Biochemist: Which surface of the target does this minibinder cover? The target is acylphosphatase from an uncultured Oscillibacter species: MYLFQWLKNGGRQPDVRVPKGPPTPPGRRRYRFYGHVQFVGFRYEAKITVRQLGLTGWAQNQDDGTVIVEIEGETARIDKFLRVMRAVPRFEITEIWTEDLPLSGTETSFEVIG

The 71-residue binder starts as: MPPLKPEVRISRFDPRTVEADVSDTRGQGRELRIRRPTASWLLTRLAVRRARRWAARVVAELRAADRAAAQ

Structural biologist: It covers an exposed strand and part of a neighbouring helix. The binder's third strand pairs with that strand, with backbone hydrogen bonds from Gly27, Gly29, Glu31 and Arg33 to target Asp100, Thr98, Ile96 and Thr94, respectively. All structures and effects of replacements here are computed predictions, not measurements.

Biochemist: What does G27E/E31R do, in that third strand?

Structural biologist: It ranks lower than the start, which remains the parent sequence. The binder sits differently: position 31 loses its salt bridge to target Arg86 and its contacts with Ile96, and its backbone replaces that of position 27 in bonding to Asp100.

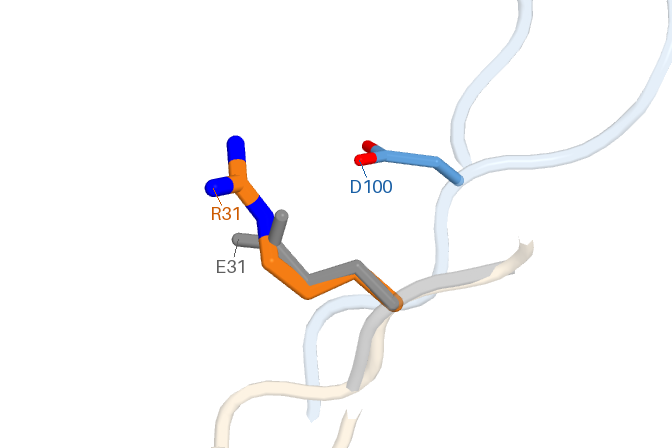
E31R near target Asp100, with the old binder laid onto the new pose, the old side chain gray, the new orange and the target blue. Throughout, dashed lines are the polar contacts of just the one model drawn; only those that persist from model to model count as bonds in the text.

Biochemist: And L32H, on the same strand?

Structural biologist: Predicted affinity decreases. Leu32 rests against target Glu95, and the more polar histidine may pack less well there. The variant has no reliable placement, so its contacts are unknown.

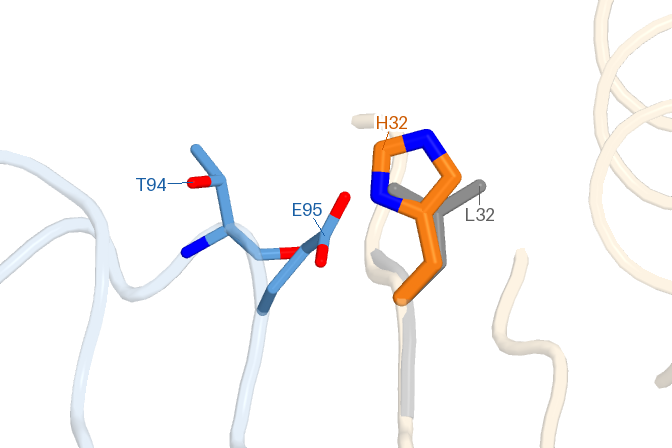
L32H beside target Thr94 and Glu95.

Biochemist: What about R30K?

Structural biologist: It ranks far lower. Arg30 lies against target Trp97, and with lysine the binding mode becomes uncertain. The charge is unchanged, which suggests that arginine's flat guanidinium group matters against the indole ring.

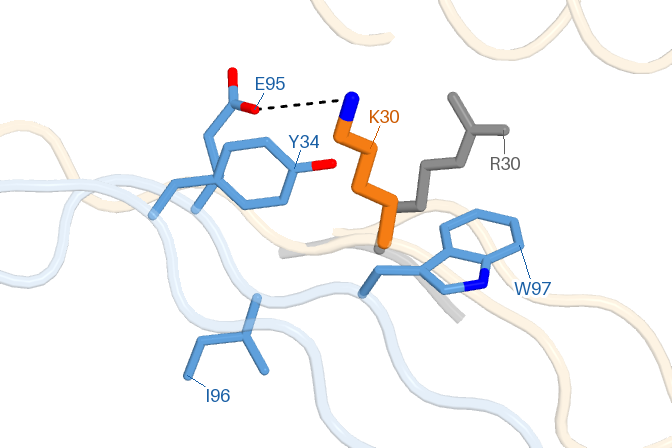
R30K with target Tyr34, Glu95, Ile96 and Trp97.

Biochemist: How does R30K/R33K fare?

Structural biologist: It is predicted to bind far worse, with no dependable arrangement at target Trp97 or Thr94. R30K alone already costs heavily, so this step says little about Lys33.

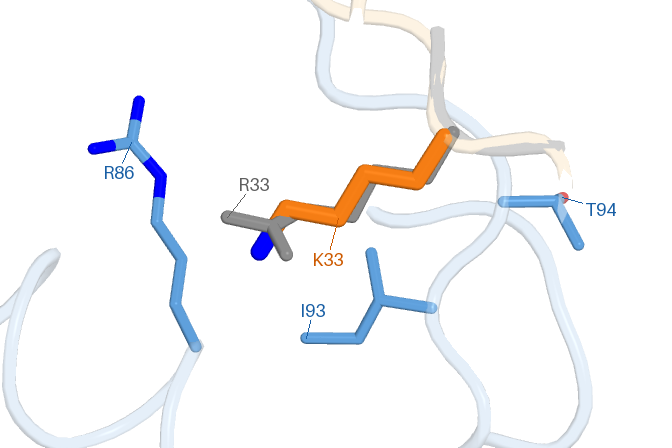
R33K overlaid on the parent pose, near target Arg86, Ile93 and Thr94.

Biochemist: And two aromatics, R30Y/L32W?

Structural biologist: Predicted affinity decreases sharply. The original residues pack against target Trp97 and Glu95, and bulky rings may not fit there, but the complex is too uncertain to tell.

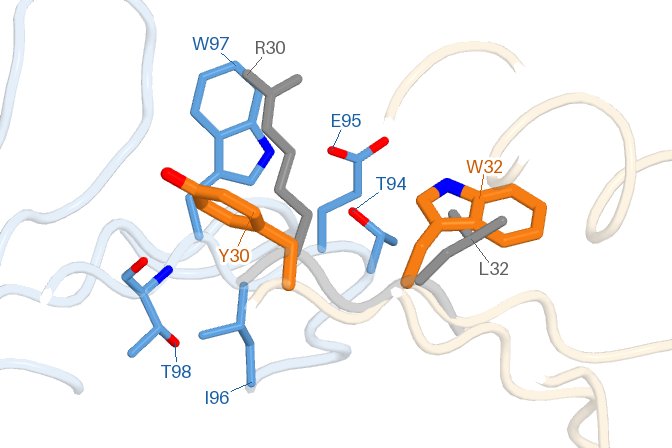
R30Y/L32W overlaid on the parent pose, along target Thr94 to Thr98.

Biochemist: What comes of G29L/R33E?

Structural biologist: That pair ranks far lower. The parent's backbone bonds to target Thr98 and Thr94 can no longer be assigned with confidence, and neither replacement can be blamed separately.

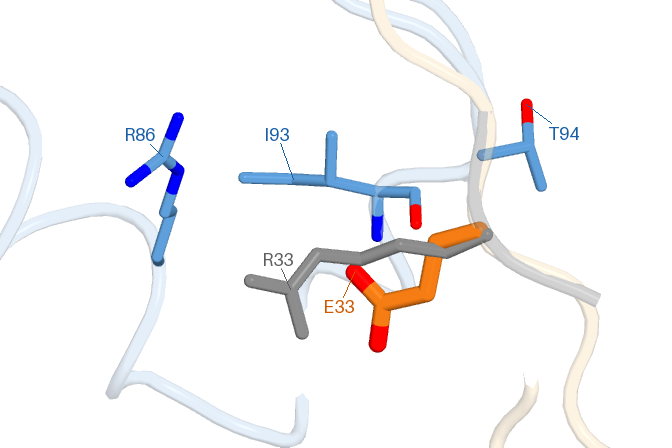
R33E overlaid on the parent pose, by target Arg86, Ile93 and Thr94.

Biochemist: What about A47V, in the binder's helix?

Structural biologist: Predicted affinity is essentially unchanged. Neither alanine nor valine keeps in contact with the target, and the parent sequence stays as it is.

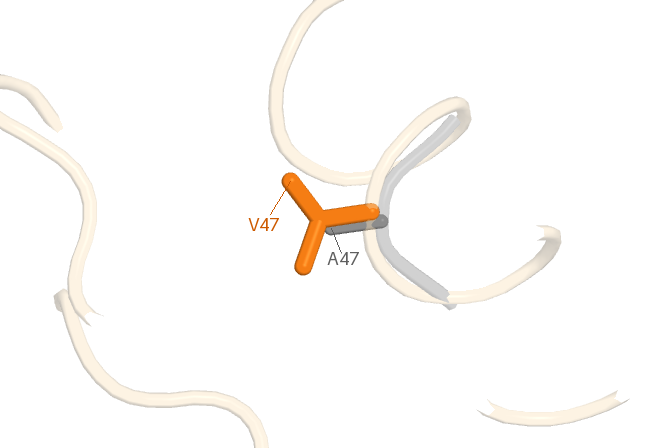
A47V, with no target residue close enough to draw.

Biochemist: And E31R by itself?

Structural biologist: It is predicted to bind far worse, and finds no clear position. Glu31 pairs with target Arg86 and lies against Ile96, so reversing its charge probably turns attraction into repulsion.

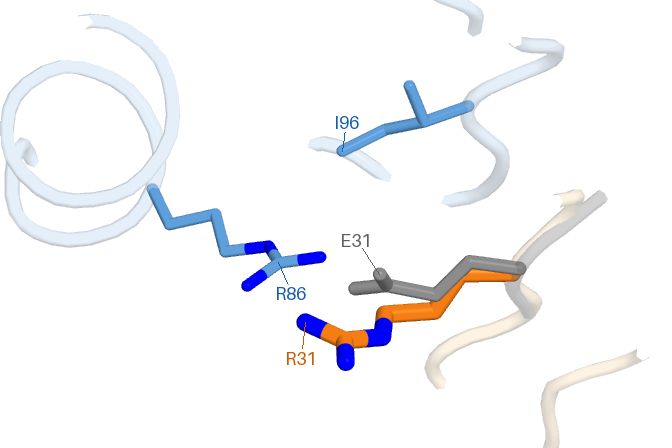
E31R overlaid on the parent pose, near target Arg86 and Ile96.

Biochemist: How does R33W compare?

Structural biologist: It ranks lower. Arg33 bonds through its backbone to target Thr94, whereas the tryptophan variant cannot be placed reliably. That bond needs no particular side chain, so the large rigid ring may simply be hard to accommodate.

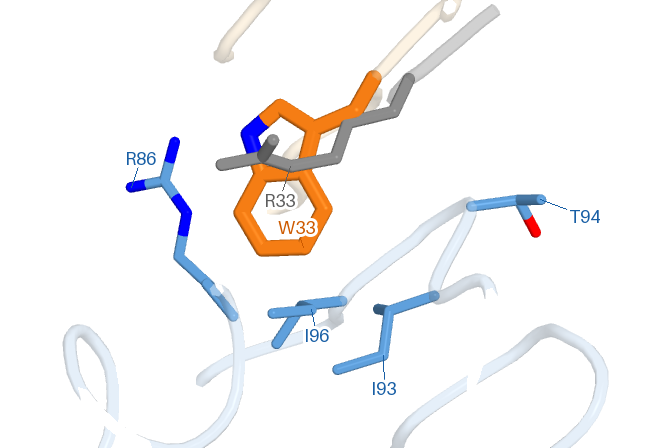
R33W among target Arg86, Ile93, Thr94 and Ile96.

Biochemist: What happens with E31K/L32I?

Structural biologist: Predicted affinity decreases, and the docking is uncertain. Lysine cannot make the salt bridge to target Arg86, while isoleucine changes the shape offered to Glu95. Either could contribute.

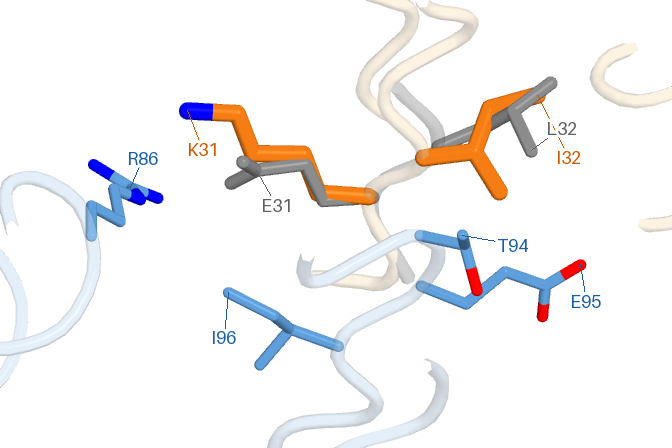
E31K/L32I overlaid on the parent pose, with target Arg86 and Thr94 to Ile96.

Biochemist: And G27Y/R30T?

Structural biologist: This variant ranks far lower, without a trustworthy pose. Threonine is probably too short to cover target Trp97 as arginine does, though replacing the flexible glycine opposite Asp100 may also matter.

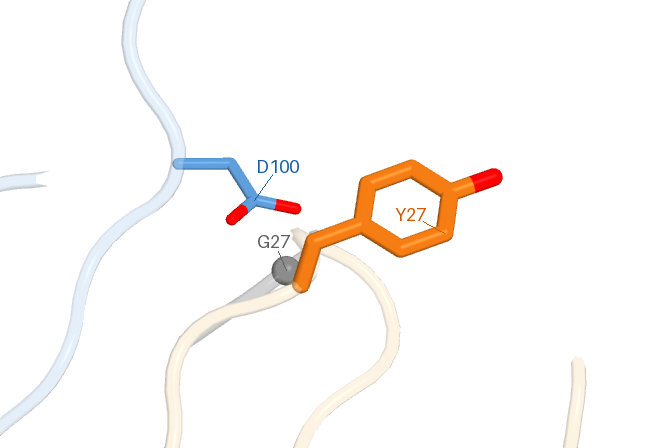
G27Y overlaid on the parent pose, beside target Asp100.

Biochemist: What does G29R do?

Structural biologist: It ranks higher and becomes the parent sequence. Arg29 keeps the backbone bond to target Thr98, while binder Glu31 and Leu32 lose their packing against Ile96 and Glu95. Those contacts don't explain the gain, although arginine generally suits a strand better than glycine does.

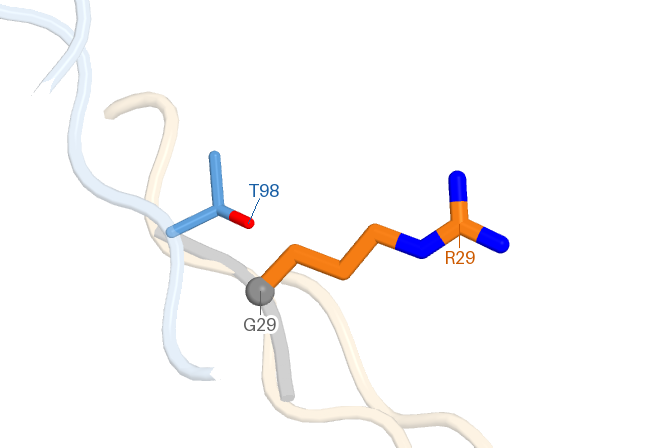
G29R beside target Thr98.

Biochemist: From that parent, what about E31Y/W54R?

Structural biologist: It is predicted to bind far worse, with no settled placement. Tyrosine removes the charge that pairs with target Arg86. Trp54, on the binder's helix, both packs against and hydrogen bonds to target Glu95, which arginine may not reproduce. This step doesn't separate the two effects.

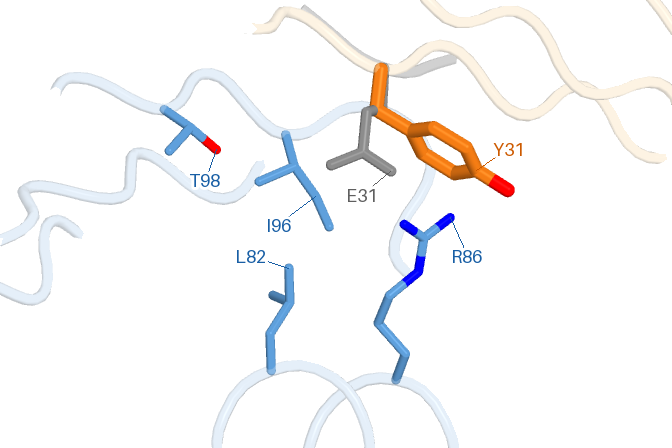
E31Y overlaid on the parent pose, with target Leu82, Arg86, Ile96 and Thr98.

Biochemist: And R30K, now with Arg29 next door?

Structural biologist: Again it ranks far lower, and the binding mode is unclear. The neighbouring arginine apparently cannot stand in for Arg30 against target Trp97.

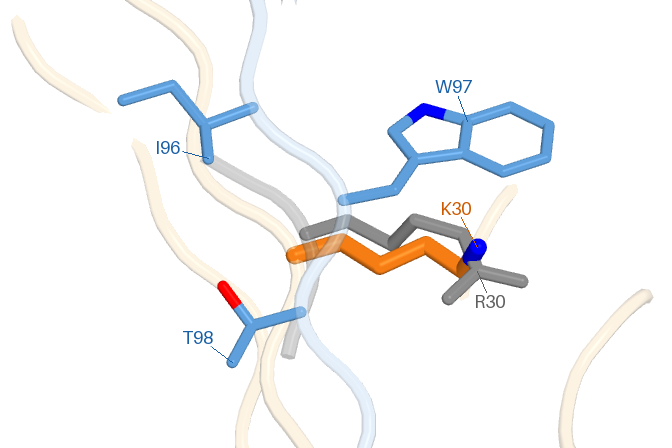
R30K overlaid on the parent pose, near target Ile96, Trp97 and Thr98.

Biochemist: How does R33I fare?

Structural biologist: Predicted affinity increases greatly, and the replacement joins G29R in the parent sequence. Arg33 sits close to target Arg86, a like charge. Isoleucine removes that likely repulsion and packs against target Ile93 and Thr94, keeping the backbone bond to Thr94. Elsewhere, binder Glu19 gains a salt bridge to Arg86, Leu32 returns to Glu95, and Arg35 settles against Glu92.

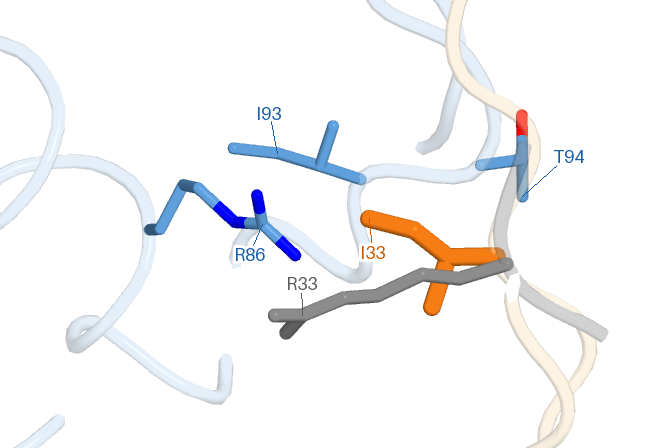
R33I with target Arg86, Ile93 and Thr94.

Biochemist: What about W54N?

Structural biologist: It ranks far lower, leaving the binder's position in doubt. Asparagine can hydrogen bond, but probably lacks the reach and broad surface that tryptophan brings to target Glu95.

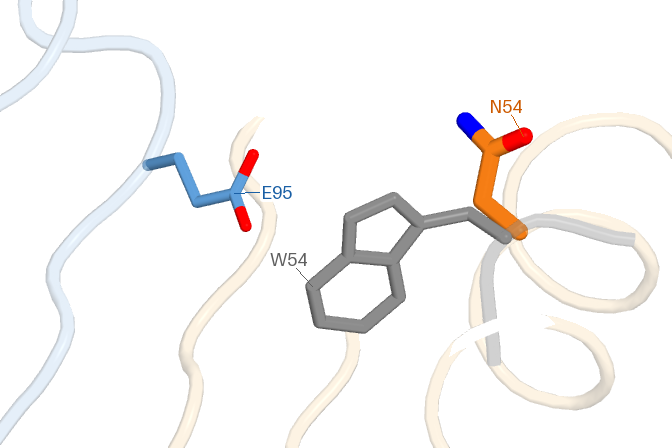
W54N near target Glu95.

Biochemist: And I33N?

Structural biologist: It is predicted to bind far worse. The backbone bond to target Thr94 survives, but the packing against Ile93 and Thr94 goes. Binder Glu19 also loses Arg86, and Arg35 loses its contacts with Glu92 and the Ile93 backbone. Asparagine is uncharged too, so isoleucine's advantage seems to involve its branched, nonpolar shape as well.

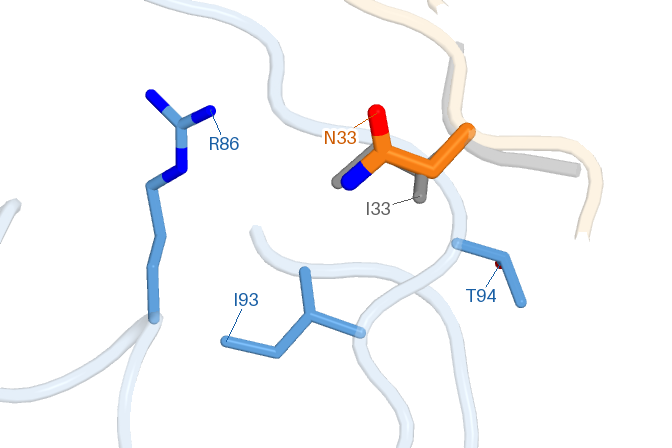
I33N beside target Arg86, Ile93 and Thr94.

Biochemist: What comes of P6I/A70R?

Structural biologist: The pair ranks higher and is carried forward. Position 6 lies in the binder's first strand and position 70 at the end of its helix. Neither has a lasting target contact before or after, so the interface offers no explanation, and neither earns the credit alone.

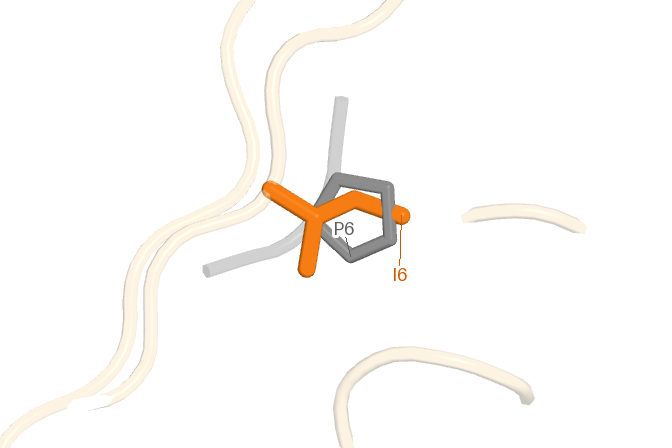
P6I, with no target residue near enough to draw.

Biochemist: Which design ranks highest overall?

Structural biologist: The one carrying P6I/G29R/R33I/A70R, which has a confidently modelled interface and is predicted to bind far better than the start: MPPLKIEVRISRFDPRTVEADVSDTRGQRRELIIRRPTASWLLTRLAVRRARRWAARVVAELRAADRAARQ

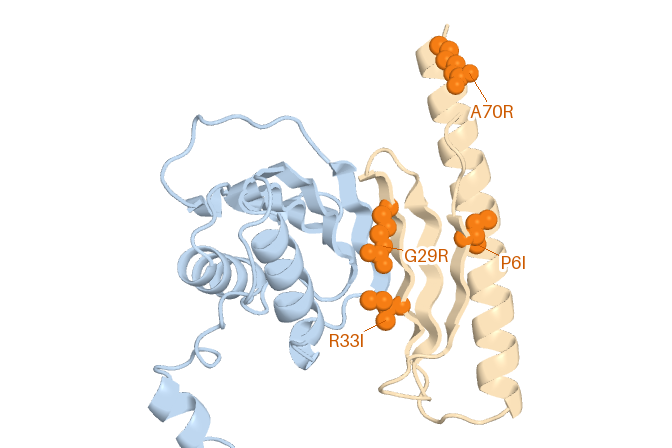
The final complex, with the target pale blue, the binder pale orange and side chains that differ from the start as orange spheres.

Biochemist: So what does this target want from a binder?

Structural biologist: The predictions favor a strand paired with the target's own, through backbone bonds from binder positions 27, 29, 31 and 33. Along it, they favor arginine at 30 against target Trp97, leucine at 32 against Glu95, and nonpolar isoleucine at 33 against Ile93 and Thr94. Binder glutamates at 19 and 31 meet target Arg86, Arg35 extends the interface to Glu92 and Ile93, and Trp54 reaches Glu95 from the helix. Arginine outranks glycine at 29, even though it ends up near Arg86, so nearby positive charge is not always penalized.

The predictions disfavor a positive charge at 31, arginine, asparagine or tryptophan at 33, histidine at 32, and shrinking Trp54 to asparagine. At 30, even the seemingly conservative lysine ranks far lower.